Engineer: A glutamate sits in a loop beside the helices of this site on Cmr5, a CRISPR type III-B protein from the Terrabacteria group.

The target is: MKKALELVSSLEGENEEVKNIYGGLCHNFPILVRQSGLCQALAFSADKAKAKERPSKEEKARSKAHQLLLKHVGEILGVKNPLEAVQQTDAIGYMHQTRRVLSTWVYFKRFAASVLGVHTGGRDEG

The starting nanobody is: QVQLQESGGGLVQAGSSLRLACAATGSTFGSFITGWYRQAPGKQRGMVAIILPSGSTYYADSVKGRFTISRDNAKNTVYLQMNSLKPEDTATYYCHAKRLVTRGGRFIVYAYWGQGTQVTVSS

Predicted starting complex, target first:
Amino acid sequence: MKKALELVSSLEGENEEVKNIYGGLCHNFPILVRQSGLCQALAFSADKAKAKERPSKEEKARSKAHQLLLKHVGEILGVKNPLEAVQQTDAIGYMHQTRRVLSTWVYFKRFAASVLGVHTGGRDEG
Amino acid sequence: QVQLQESGGGLVQAGSSLRLACAATGSTFGSFITGWYRQAPGKQRGMVAIILPSGSTYYADSVKGRFTISRDNAKNTVYLQMNSLKPEDTATYYCHAKRLVTRGGRFIVYAYWGQGTQVTVSS
Repeated sequence: MKKALELVSSLEGENEEVKNIYGGLCHNFPILVRQSGLCQALAFSADKAKAKERPSKEEKARSKAHQLLLKHVGEILGVKNPLEAVQQTDAIGYMHQTRRVLSTWVYFKRFAASVLGVHTGGRDEG
Repeated sequence: QVQLQESGGGLVQAGSSLRLACAATGSTFGSFITGWYRQAPGKQRGMVAIILPSGSTYYADSVKGRFTISRDNAKNTVYLQMNSLKPEDTATYYCHAKRLVTRGGRFIVYAYWGQGTQVTVSS
């Protein structure tokens, strides 16, 4: 939770396109995890995070947003590469990883909305 | 109740340096995400730099390599060293501090703003 606020706050300096895409990923990622599983959702993001030879501005921003998502899931799981970690664990471990990611990701969604914002900025109130 | 007071702003020529300071009263910075934001006339307030409780720092792309954020816990003060200033850096600079507190299974984000200090960079 505290780490989620820190990680999302670290994105405030990213350009608006990266922040907007990341916010959309925060919404869609847990849906994909529930529908297709954590490993499939991470594999999708790993594919989208790959560098392209001559990416458009949008493709650069989308790749960066997926890289950030993977980094943040790695922080939740305490690993550098979350896709590899979920591929290497047994069924019980995979179930625990999935629950940990989904339960923690609720705070990433909340903070992406409140801290990053869309058109009004990500200002907090005291 | 946390209060934040900025200082160190002023009018300088392009290429000059300034050091902003933000002193806190009412609580210590050690558990806060603290940082500097700026707002030019007609623009939205934007992040310049933040420093986490761990000491990790993050910067807006427009200031990387020129600005450095640091924290002195003994003085309860956060600094922004601004080098190689450009006219585009002209803005009101605000200190910001926030933290998450858990209470009874609920989460509250406390956020505080200073009143701002003006930085004007002439060409």

What meets that glutamate?

Analyst: Target E12 takes a salt bridge from nanobody K98 and a hydrogen bond from nanobody Y37, numbering each chain sequentially. All structures and outcomes here are computed estimates, with nothing measured.

Engineer: What do the nanobody swaps L52I and L100I do?

Analyst: L52 in CDR2 rests on target E6, and L100 in CDR3 on target F111. The mutant ranks lower, with no reliable pose. Branching nearer the backbone may fit poorly at either position.

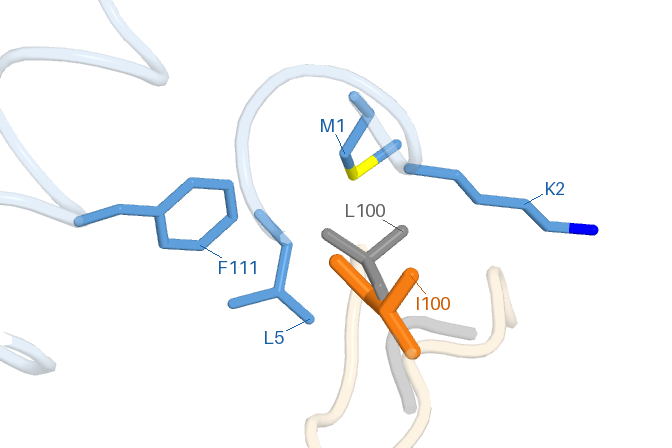
L100I near target L5 and F111, with the old side chain gray, the new orange and target residues blue. Only one of the repeated predictions is pictured each time, with dashes for its possible hydrogen bonds; the description keeps to bonds found in a majority of the models.

Engineer: And I50L, K98R and R99N?

Analyst: I50 in CDR2 touches target S9. In CDR3, K98 bonds to target S9 and E12, while R99 grazes target L5. The ranking is about level, so the start stays. L50 and R98 keep those contacts, suggesting similar chemistry suffices.

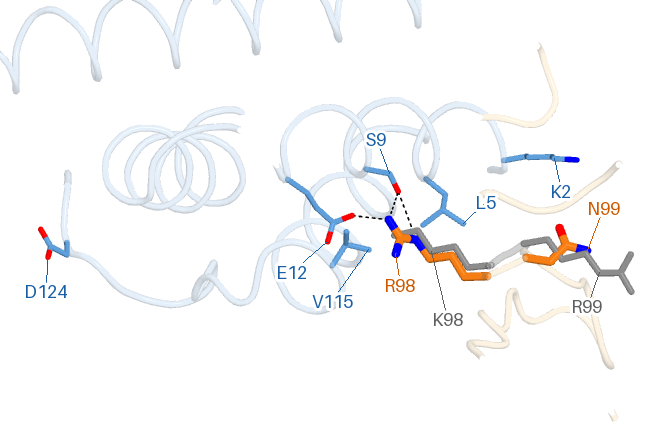
K98R and R99N near target K2, S9 and E12.

Engineer: What about I50T with K98N?

Analyst: These replace the same contacts with target S9 and E12, and are expected to reduce affinity sharply. The pose is uncertain, but short, neutral asparagine cannot form lysine's salt bridge, a plausible cost.

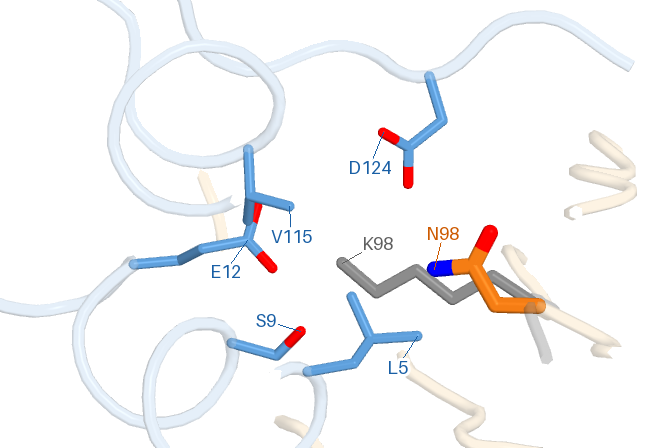
K98N overlaid on the earlier pose, near target S9 and E12.

Engineer: R99E, L100Y and F107L?

Analyst: In CDR3, R99 grazes target L5, L100 meets target F111, and F107 lies against target M1 and Y107. This mutant is far inferior by the score. Without a dependable pose, contacts cannot explain why.

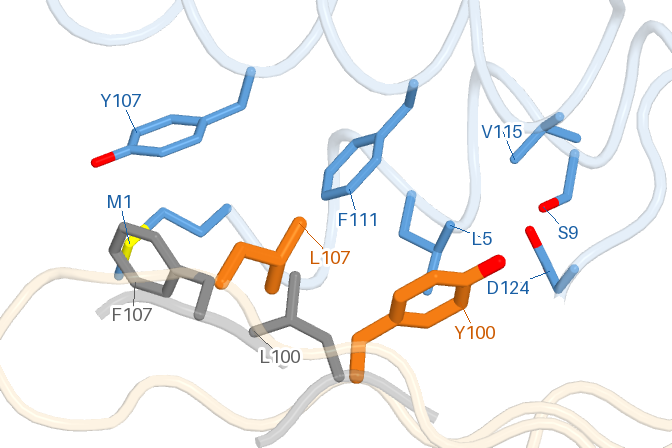
L100Y and F107L on the earlier pose, near target M1, Y107 and F111.

Engineer: How about F29S, I33L and T102V?

Analyst: In CDR1, F29 has no stable contact and I33 touches target L5 and E6; T102 in CDR3 brushes target M1. The mutant ranks higher and becomes the current lead. The pose shifts: L33 meets target E12, and nanobody F32 gains target L5 and V115, though K98 loses its bond to target S9. The new hydrophobic packing may help, but no single swap can take credit.

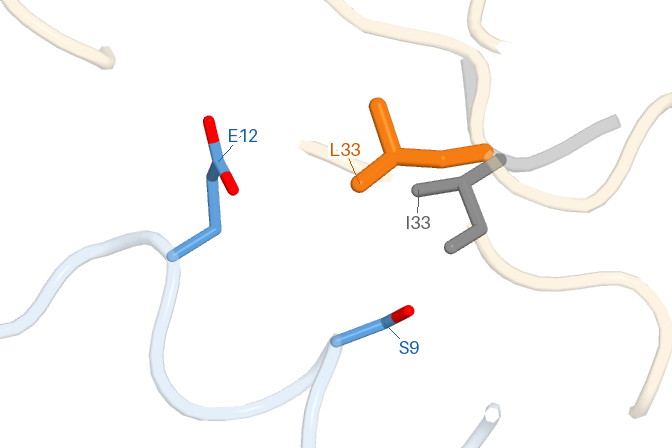
I33L near target S9 and E12, with the old binder laid onto the new pose.

Engineer: T34Y, P53T and G105D?

Analyst: P53 in CDR2 skims target E6; T34 in CDR1 and G105 in CDR3 lack steady contacts. The mutant ranks far lower and cannot be placed reliably. Replacing proline or glycine might reshape a loop.

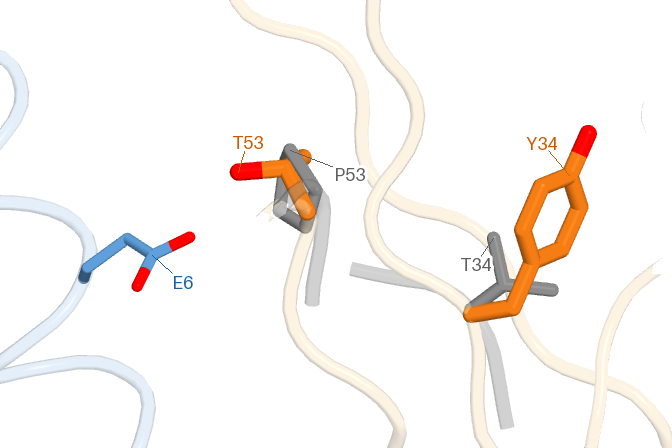
P53T and T34Y on the earlier pose, with target E6.

Engineer: What happens with L33P and I50G?

Analyst: Both old residues now lean on target E12. The swaps are expected to reduce affinity greatly, and no clear pose emerges. Proline may distort CDR1, while glycine removes a packing side chain.

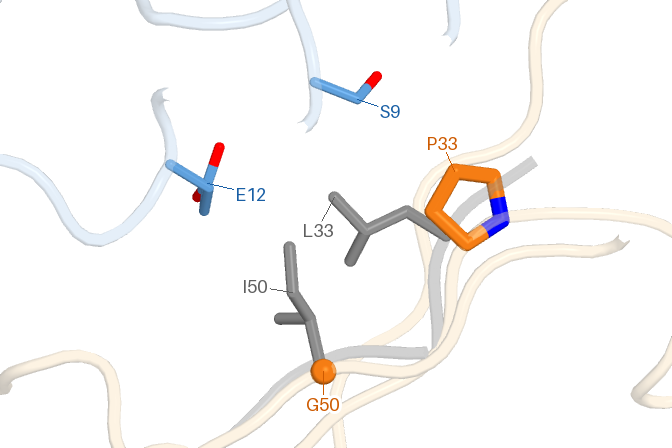
L33P and I50G on the earlier pose, near target S9 and E12.

Engineer: L33E, K98T and F107L?

Analyst: L33 and K98 meet target E12, K98 also bonds to target V115's backbone, and F107 covers target M1, Y107 and F111. By the score, this is far inferior. The pose is unresolved, but adding negative charge while removing lysine could repel that glutamate.

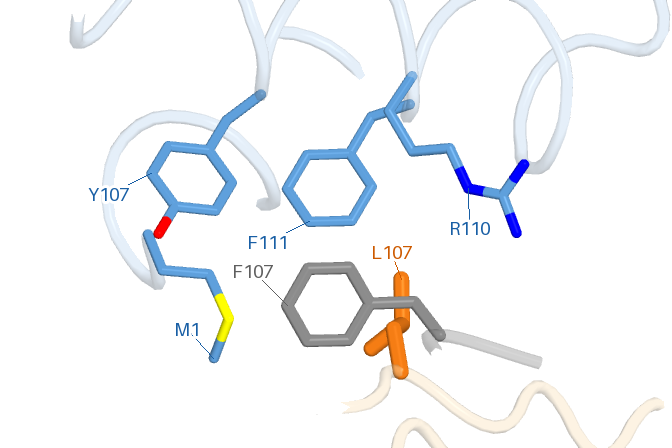
F107L on the earlier pose, near target M1, Y107 and F111.

Engineer: And F32L with L52Y?

Analyst: F32 in CDR1 sits on target L5 and V115, and L52 on target E6 and S9. The pair ranks much lower, without a trustworthy pose. Lost aromatic surface or crowding by tyrosine could be responsible.

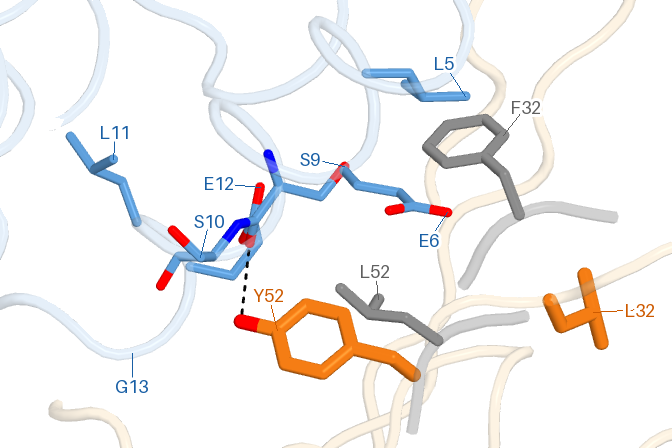
L52Y and F32L near target L5, E6 and S9.

Engineer: Y58K and G105S?

Analyst: Y58 in CDR2 rests against target S10, while G105 has no steady partner. These swaps are expected to enhance affinity and join the current lead. K58 hydrogen-bonds to target S10's backbone, and S105 brushes target R110. Lysine may suit the acidic loop nearby, though its effect is not isolated.

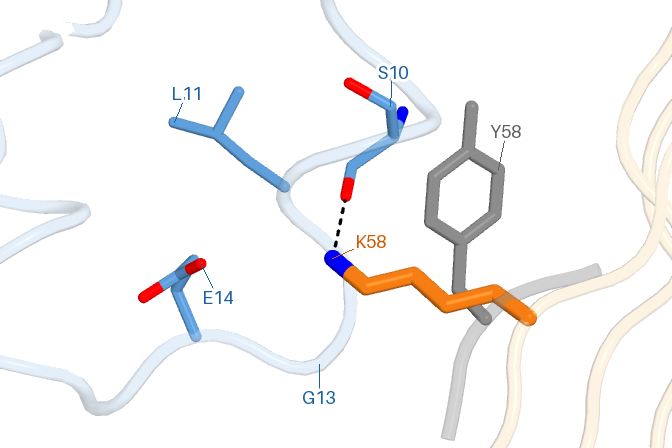
Y58K near target S10 and E14.

Engineer: What about F32L with V109T?

Analyst: F32 covers target L5 and V115; V109 in CDR3 touches target S114. The mutant ranks lower. Yet L32 keeps both partners and T109 hydrogen-bonds to target S114's backbone, so the contacts leave the drop unexplained.

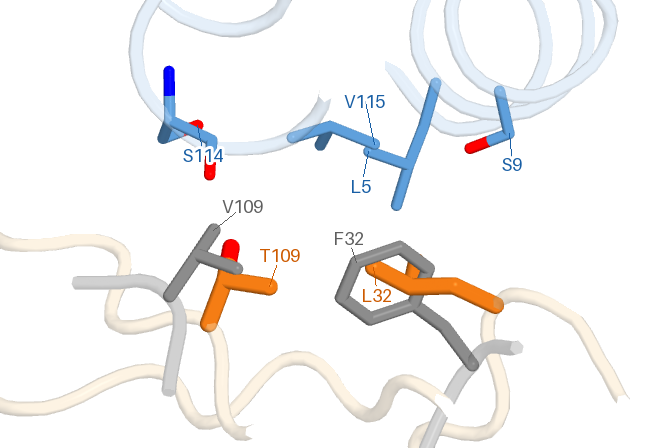
F32L and V109T near target L5, S114 and V115.

Engineer: P53I and S105Y?

Analyst: P53 now nestles against target L5, E6 and S9, and S105 skims target R110. The result is far inferior by the score. I53 only grazes target L5, while Y105 remains peripheral. Both mutants replacing this proline fare badly, suggesting its compact ring matters.

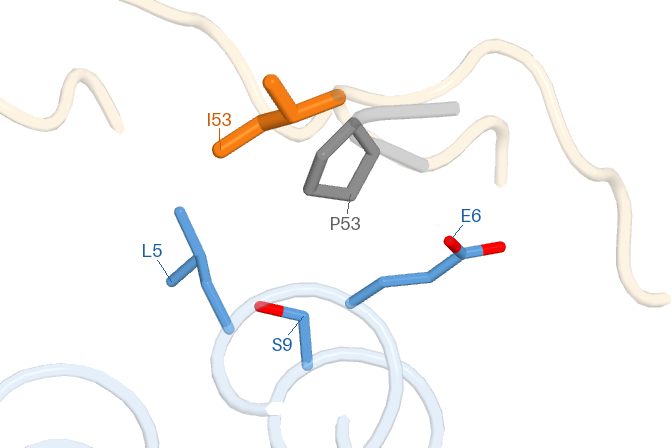
P53I near target L5, E6 and S9.

Engineer: How do K58F, H96N and F107Y fare?

Analyst: K58 bonds to target S10, H96 in CDR3 grazes target E12, and F107 contacts target M1, Y107, R110 and F111. The mutant ranks far lower, with no convincing pose. Losing lysine's hydrogen bond or burying a new hydroxyl might contribute.

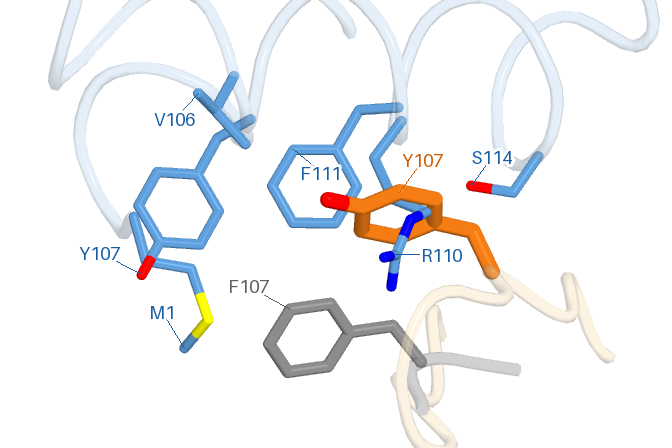
F107Y on the earlier pose, near target Y107, R110 and F111.

Engineer: I50L with F107L?

Analyst: I50 touches target E12, and F107 has those same four partners. This pair is expected to reduce affinity. L50 keeps its contact, but L107 retains only target F111. The pose shifts, costing nanobody F32 its packing and Y37 its hydrogen bond. The aromatic ring may help seat the binder.

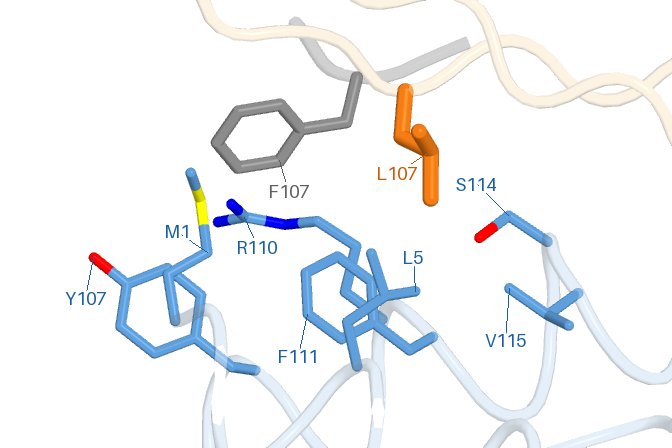
F107L near target M1, Y107, R110 and F111.

Engineer: R106D and I108T?

Analyst: Neither old CDR3 residue has a steady target contact. The mutant is superior by the score and becomes the current lead. D106 forms a salt bridge with target R110, and nanobody F107 adds a backbone hydrogen bond to that arginine. T108 stays unengaged, so charge reversal is the likelier explanation, though the swaps are not separated.

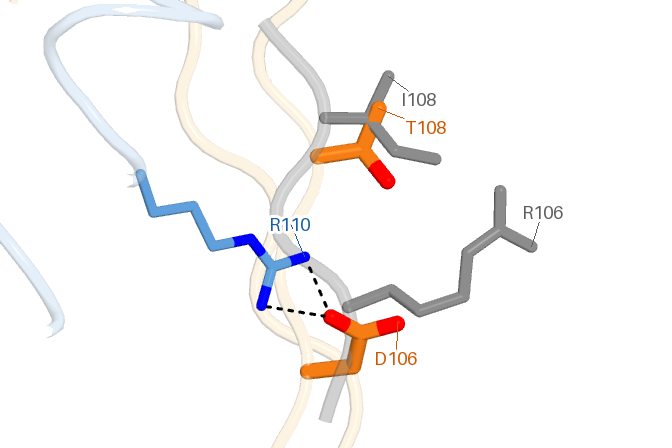
R106D and I108T with target R110.

Engineer: And F107R with V109N?

Analyst: F107 lies against target R110 and F111, and V109 against target S114. The mutant ranks far lower and has no reliable placement. The new arginine may repel target R110, and both swaps give up hydrophobic surface.

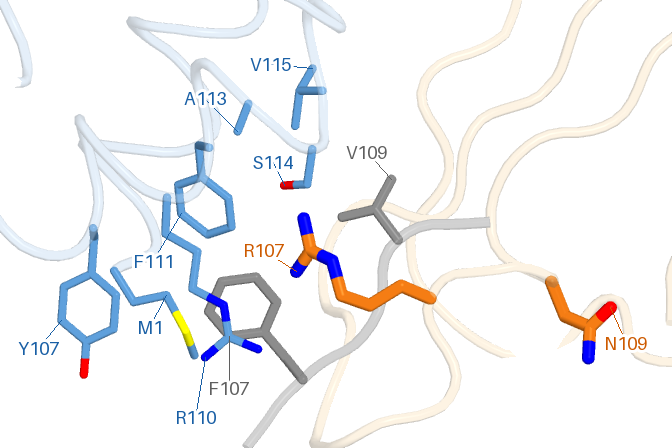
F107R and V109N on the earlier pose, near target R110, F111 and S114.

Engineer: Which design is best overall?

Analyst: The one carrying F29S, I33L, Y58K, T102V, G105S, R106D and I108T. It ranks far higher than the start, with moderate confidence in its predicted interface.

Its sequence is: QVQLQESGGGLVQAGSSLRLACAATGSTSGSFLTGWYRQAPGKQRGMVAIILPSGSTKYADSVKGRFTISRDNAKNTVYLQMNSLKPEDTATYYCHAKRLVVRGSDFTVYAYWGQGTQVTVSS

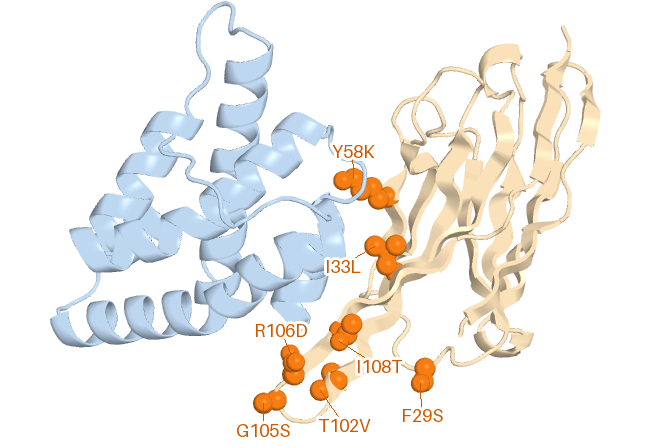
The final complex, with the target pale blue, the binder pale orange and side chains changed from the start as orange spheres.

Engineer: What does this target want from a binder?

Analyst: The predictions favor complementary charges: binder K98 for target E12, K58 for target E14 and the neighboring backbone, and D106 for target R110. Around target E12, they favor aliphatic packing from binder L33 and I50 and a hydrogen bond from Y37.

On the helices, they favor aromatic F32 against target L5 and V115, aromatic F107 against target R110 and F111, and nonpolar L52, P53 and V109. Mutants that strip the positive charge from binder position 98, put proline or glutamate at 33, or replace P53 or either of those phenylalanines all rank lower. Those are the swaps to avoid, although each is seen only alongside others.